Mutating a minibinder against bacterial ribosomal protein bS6

The starting design was a 91-residue minibinder whose three helices and long loops lay across the strands of the bacterial small ribosomal subunit protein bS6. Every structure here was computed, and every binding outcome was inferred from those models rather than measured.

Target sequence: MRKYEGMIIIDPKLEEEKIKEKIEDVKKIIEKKGKIEKIDEWGKRQLAYPIKKREEGYYLVIEFEADGSVIQDLRKHMDIGTDYLRYMFIRR

Starting binder: GEEKLKLFKKIFKDVIKENGINIKDLEPVDVKDPNYEKKKKKYKELMKKFPKLAVKGLKEKGLSFSDLDIVGPPPTDKDLAEAFATLMLAQ

The predicted pose of the binder on its target:
């Protein structure tokens, strides 16, 4: 188990219900073999630069503990499609 | 590890102070903020130069973002500086 802090930026053009679904997907993946310590929805924010032609993003800031298999599952989930604009975690 | 992350946060704080930057101006601007347009303009202007300042500050200490253990798509230094500033503000 390793500790992570990071951020996820979700497509702001998704409907609110879909954004909540994407947040729940992340939580479920982590909770399989990990523990969320802090999750903070910053909401819709102006991006410093366009990402996938979006000028805004829905920011999720997160701290969690997880096994390496959880990280692989998160990347698979977030790398497929266009619903997640960006993510980055720093491993402590 | 945790010690290196603390060092990076300190270097970022020093860079911010040395350049007369208000750390709050590095926060991504809430679309509902009553001063959205003014804050957006300032944020975007800062984000044109802050990543270079951060990289320079790290380099002066013999460091780069590659010294952190990062998970995600391969980011540019610009992406990393923005994200790291966001995470520092989340503290």
């Amino acid at each position: 188990m390793r500790k992570y802090e990071g951020m996820i930026i979700i497509d702001p053009k998704l409907e609110e219900e879909k954004i909540k679904e994407k947040i729940e997907d992340v939580k479920k993946i982590i909770e399989k073999k990990g523990k969320i310590e802090k999750i903070d929805e910053w909401g819709k924010r102006q991006l410093a630069y366009p990402i996938k032609k979006r000028e805004e993003g829905y920011y999720l800031v997160i701290e969690f503990e997880a096994d390496g298999s959880v990280i692989q599952d998160l990347r698979k989930h977030m790398d497929i499609g266009t619903d997640y604009l960006r993510y980055m975690f720093i491993r402590r | 590890g945790e010690e290196k992350l603390k060092l990076f946060k300190k270097i970022f704080k020093d860079v911010i102070k040395e350049n007369g930057i208000n750390i709050k101006d590095l926060e991504p601007v809430d679309v509902k903020d009553p001063n959205y347009e003014k804050k957006k303009k300032k944020y975007k202007e800062l984000m044109k130069k802050f990543p270079k300042l951060a990289v320079k500050g790290l380099k002066e200490k013999g460091l780069s973002f590659s010294d952190l253990d990062i998970v995600g798509p391969p980011p540019t230094d610009k992406d990393l500086a923005e994200a790291f500033a966001t995470l520092m503000l989340a503290q």

The binder's third helix covered the target's M7, W42, Y59, M88 and I90. Its loops formed backbone hydrogen bonds on either side, with V29 and V31 pairing with the target's Q46 and K44, and D69 and V71 with the target's R91 and F89. The second helix leaned on the target's Q46 and A48, and the first reached its E5 and I90. Each mutant was made from, and compared with, the best design so far.

After Y36N, in the second helix, the binder was predicted to hold the target about as tightly as the starting design did. The tyrosine had rested against the target's Q46 and hydrogen-bonded to it, whereas the shorter asparagine hardly reached it. That interaction seemed dispensable, but the mutation was not kept.

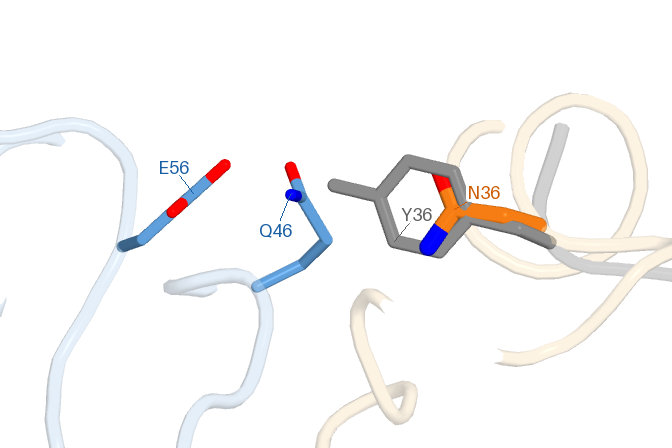
Y36N near the target's Q46 and E56, with the old side chain gray, the new one orange and target residues blue. Here and below, any dashes link polar atoms that lie close in one sampled model; the text counts only contacts that most of the models share.

The double mutant M47H and D79I also left predicted affinity level, and was set aside. In the second helix, histidine touched the target's A48 as methionine had. In the third, isoleucine replaced a salt bridge to the target's R86 with packing against R86 and Y49, and the binder's E82 lost its own bridge to R86. New packing may have offset the lost charge pairs.

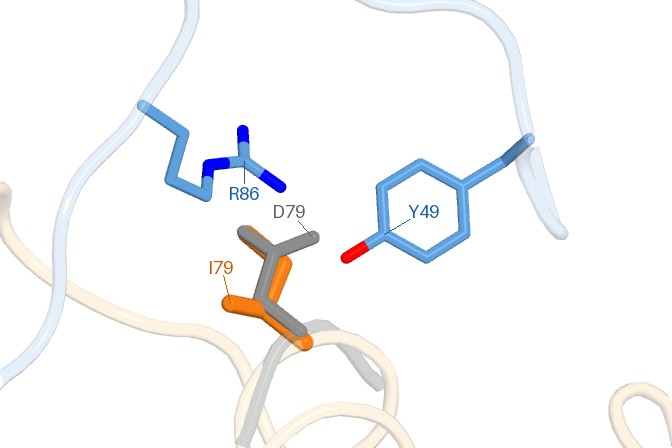
D79I with the target's Y49 and R86.

Predicted binding with E27R and F84L resembled that of the starting design, so neither was kept. The loop glutamate had formed a salt bridge with the target's R45, while arginine put a like charge there but lay against the target's W42. In the third helix, leucine largely gave up phenylalanine's contact with the target's I90, which the binder's L68 picked up.

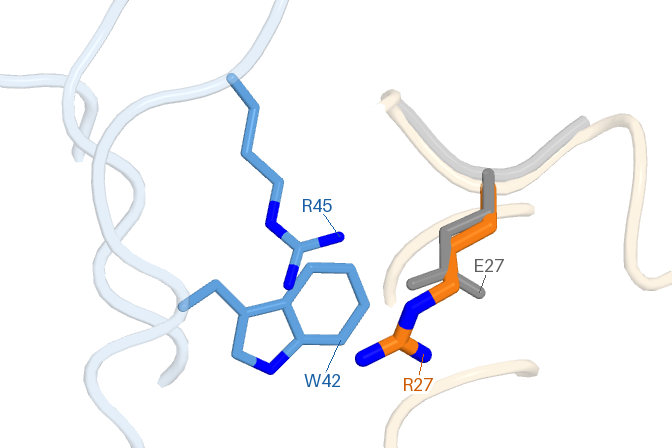
E27R with the target's W42 and R45.

With P73K, in the loop before the third helix, the modelled hold tightened, making this the best design so far. Proline had sat against the target's Y87, yet lysine found no lasting partner. Instead, the binder's P74 settled onto the target's R86 and M88, while the binder's D79 left R86 for the target's Y49. Removing a rigid proline may have let the loop seat better.

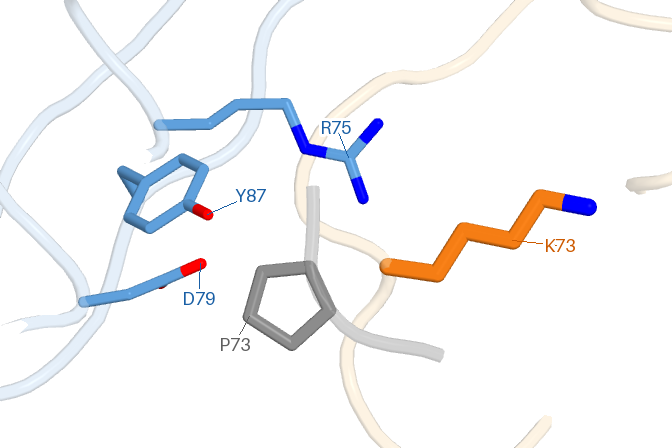
P73K with the target's R75, D79 and Y87.

After G1W, at the binder's N-terminus, the predicted grip was looser than that of the best design so far, and the mutation was dropped. Tryptophan, like glycine, only grazed the target's R92, so its large ring found little to bury against. The binder's T86 also lost touch with the target's Y59, though the contacts gave no clear cause for the decline.

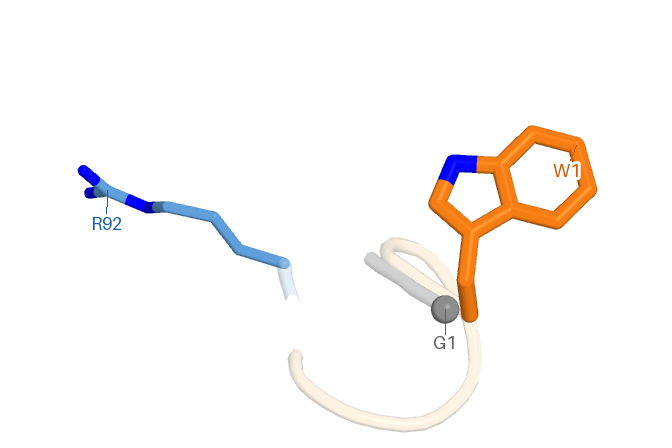
G1W beside the target's R92.

D79V, in the third helix, brought no real change in predicted affinity and was not retained. Aspartate had both touched and hydrogen-bonded to the target's Y49, and valine kept only the packing. As with isoleucine earlier, a nonpolar side chain appeared tolerable here.

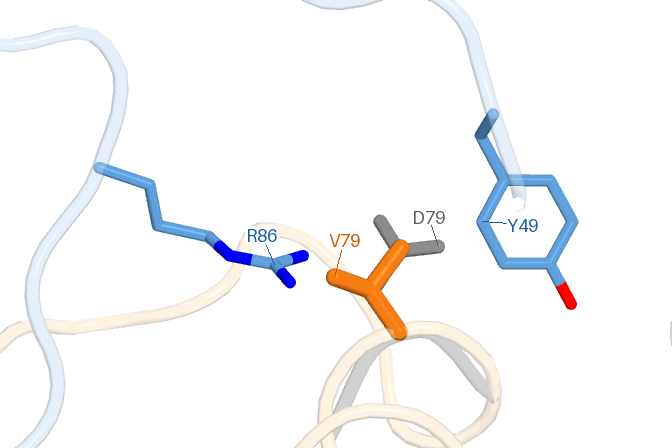
D79V with the target's Y49 and R86.

Predicted binding by the D79E mutant surpassed that of the best design so far, so it was carried forward alongside P73K. Glutamate gave up the hydrogen bond to the target's Y49 but stayed against that residue and formed a salt bridge with the target's R86. Its extra methylene probably let it combine packing and charge pairing, which neither nonpolar replacement could do.

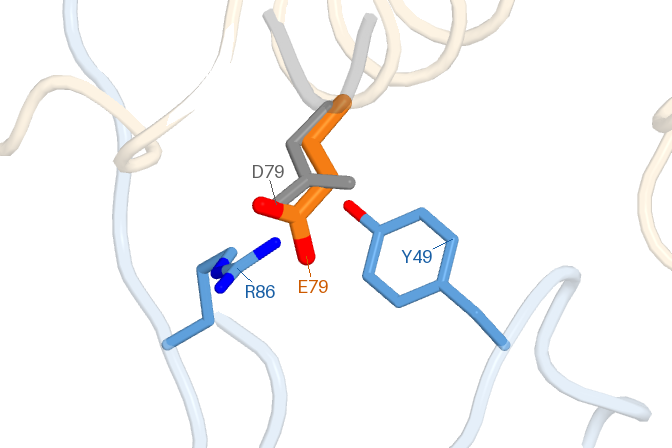
D79E with the target's Y49 and R86.

With T86I, in the third helix, the modelled hold loosened sharply, and the mutant was discarded. Isoleucine met the same target residues as threonine, namely M7, W42 and Y59. However, the binder's L87 came off the target's M7, and its P74 came off the target's R86 and M88. The extra bulk may have shifted the helix, outweighing any benefit of a more hydrophobic side chain.

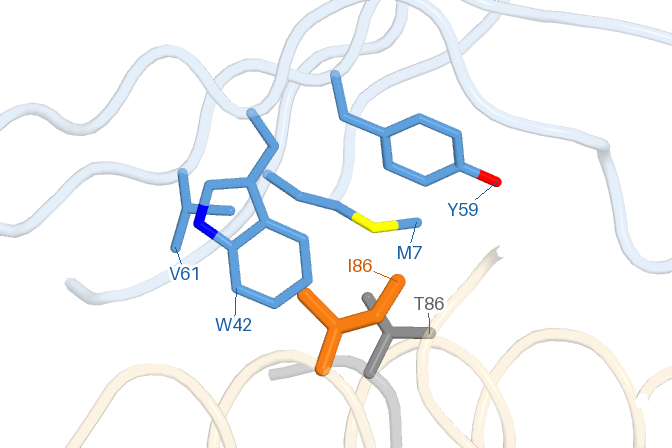
T86I among the target's M7, W42, Y59 and V61.

After K40N, in the second helix, the binder was expected to hold about as tightly as the best design so far, which stayed in place. Asparagine lay against the target's Q46 just as lysine had, suggesting that this contact needed neither length nor charge.

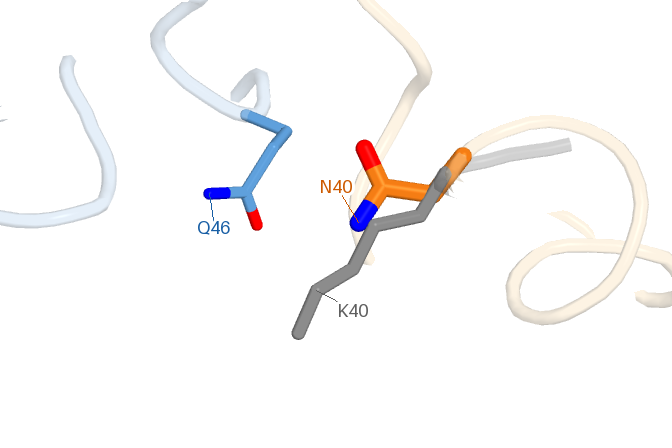
K40N next to the target's Q46.

L68E, in the loop before the third helix, lowered predicted affinity and was rejected. Leucine had only brushed the target's I90, while the glutamate mutant made a backbone hydrogen bond to the target's R91. The binder's D69 lost its salt bridge and packing with R91, and its P74 left the target's R86. The new bond apparently did not repay this rearrangement.

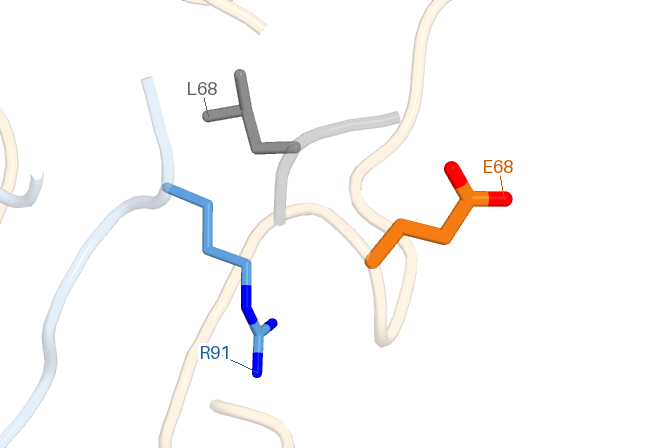
L68E near the target's R91, with the old binder laid onto the new pose.

Predicted binding by G1Y trailed that of the best design so far, so glycine stayed. Where glycine had skimmed the target's R92, tyrosine rested on its R91, and the binder's L5 moved from the target's I90 to R92. L5 had also gained that R92 contact with G1W, hinting that a bulky N-terminus nudged the first helix.

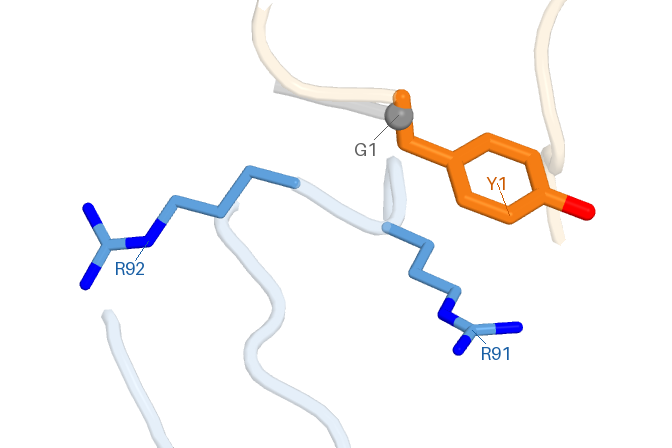
G1Y with the target's R91 and R92.

With the loop mutations V29K and G72A together, the modelled hold weakened greatly, and both were dropped. Lysine brought a positive charge near the target's R45, the backbone bond from position 29 to the target's Q46 disappeared, and the binder's P28 lost the target's R45 and Y59. Alanine pressed on the target's M88, which glycine had scarcely met. Repulsion in the first loop was a plausible cause, but the mutations were not tested separately.

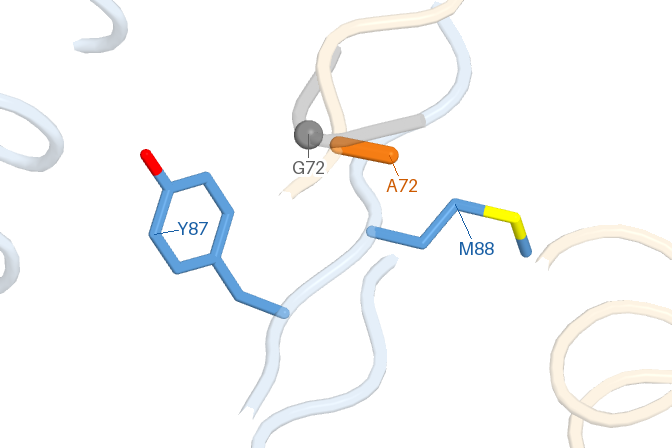
G72A with the target's Y87 and M88.

After I70T, the predicted grip was far looser than that of the best design so far, and isoleucine was retained. That loop residue had lain against the target's M88, whereas the threonine mutant formed a backbone hydrogen bond to the target's R91 instead. The binder's P74 also left the target's R86 and M88. A smaller, polar residue probably failed to anchor the loop on the methionine.

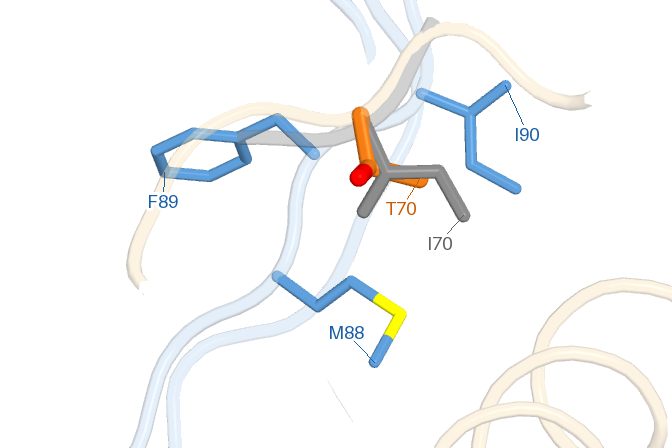
I70T with the target's M88, F89 and I90.

D30Q, in the first long loop, left predicted affinity about even and was not adopted. Both side chains rested against the target's R45, so the negative charge seemed to contribute little.

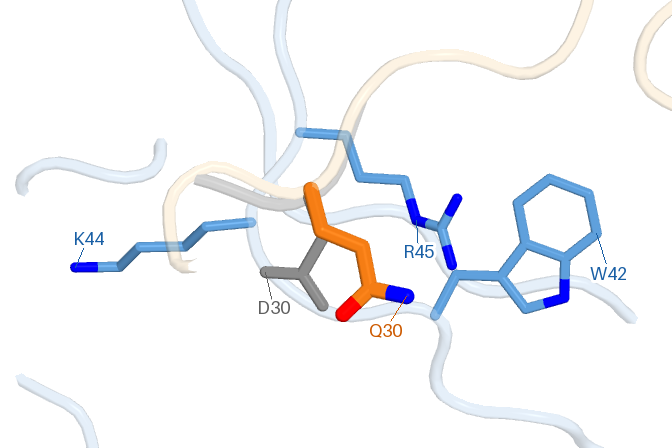
D30Q with the target's W42, K44 and R45.

Predicted binding with E82F and L87E, both in the third helix, fell far behind that of the best design so far, and the pair was discarded. Phenylalanine kept glutamate's contact with the target's A48 but exchanged its Y49 for M7 and Y59. Leucine had covered the target's G6, M7, M88 and I90, while the new glutamate sat against the target's like-charged E5. Losing that hydrophobic cover looked costly, although E82F could have shared the blame.

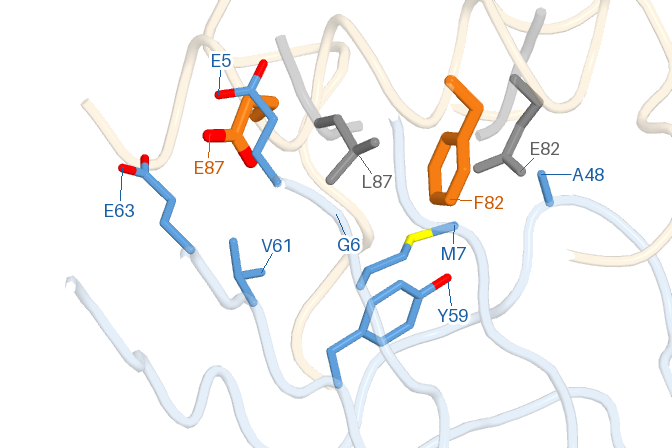
L87E and E82F with the target's E5, G6, M7, A48, Y59, V61 and E63.

With K9R and L80Q, the modelled hold tightened, and both were carried forward. In the first helix, arginine preserved lysine's salt bridge to the target's E5, despite nearing the target's positive R92. In the third, glutamine made as little contact with the target's M88 as leucine had. The contacts did not explain the gain, and neither mutation could be credited alone.

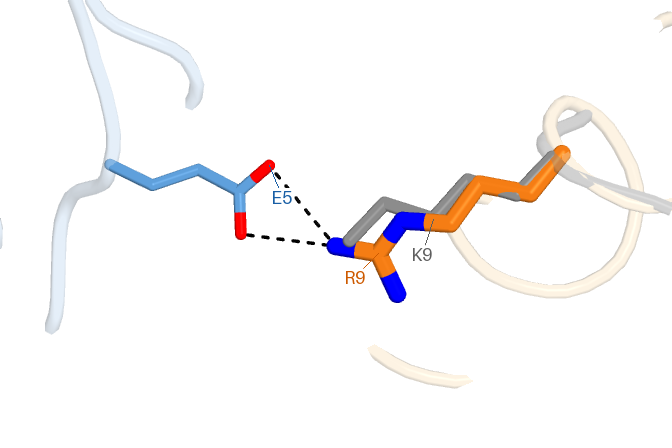
K9R beside the target's E5.

After D69S, the binder was predicted to hold about as tightly as the best design so far, and the mutation was not kept. This loop position retained its backbone pairing and packing with the target's R91, while a hydrogen bond replaced the salt bridge. A neutral polar partner evidently sufficed.

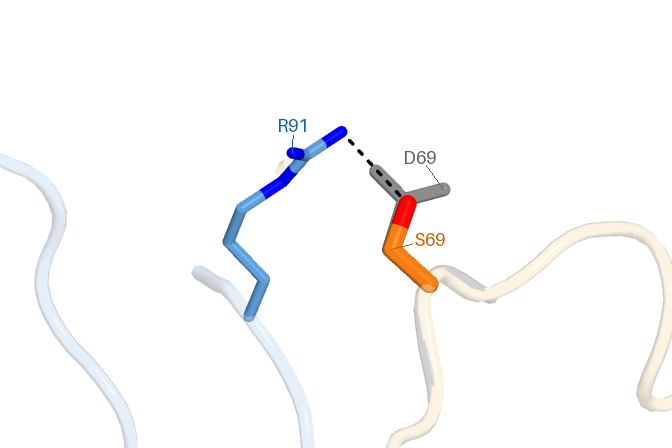
D69S beside the target's R91.

The best design overall carried K9R, P73K, D79E and L80Q. It had a confidently modelled interface and was predicted to bind far better than the start.

Final binder: GEEKLKLFRKIFKDVIKENGINIKDLEPVDVKDPNYEKKKKKYKELMKKFPKLAVKGLKEKGLSFSDLDIVGKPPTDKEQAEAFATLMLAQ

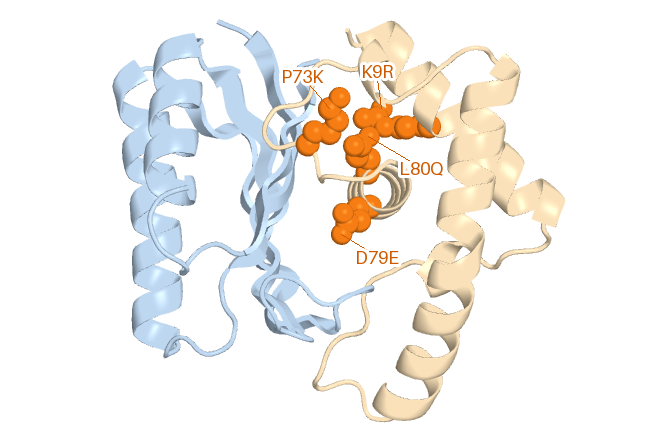
The final complex, with the target pale blue, the binder pale orange and side chains that differ from the start shown as orange spheres.

Overall, the predictions favored well-fitted cover of the target's hydrophobic strand surface. On the binder, that meant isoleucine at 70 against the target's M88, compact threonine at 86 against its M7, W42 and Y59, and probably leucine at 87 over its M7 and I90. They also favored lysine over proline at 73, with P74 seated on the target's R86 and M88, and glutamate at 79 reaching its Y49 and R86. The binder's V29, V31, D69 and V71 supplied the flanking backbone bonds, and its R9 paired with the target's E5, while positions 30, 36, 40 and 69 tolerated other polar side chains.

The predictions disfavored aromatic residues at the binder's position 1, glutamate at 68, threonine at 70 and extra bulk at 86. Less certainly, since these came in double mutants, they argued against a positive charge at 29 beside the target's R45 and a negative one at 87 beside its E5.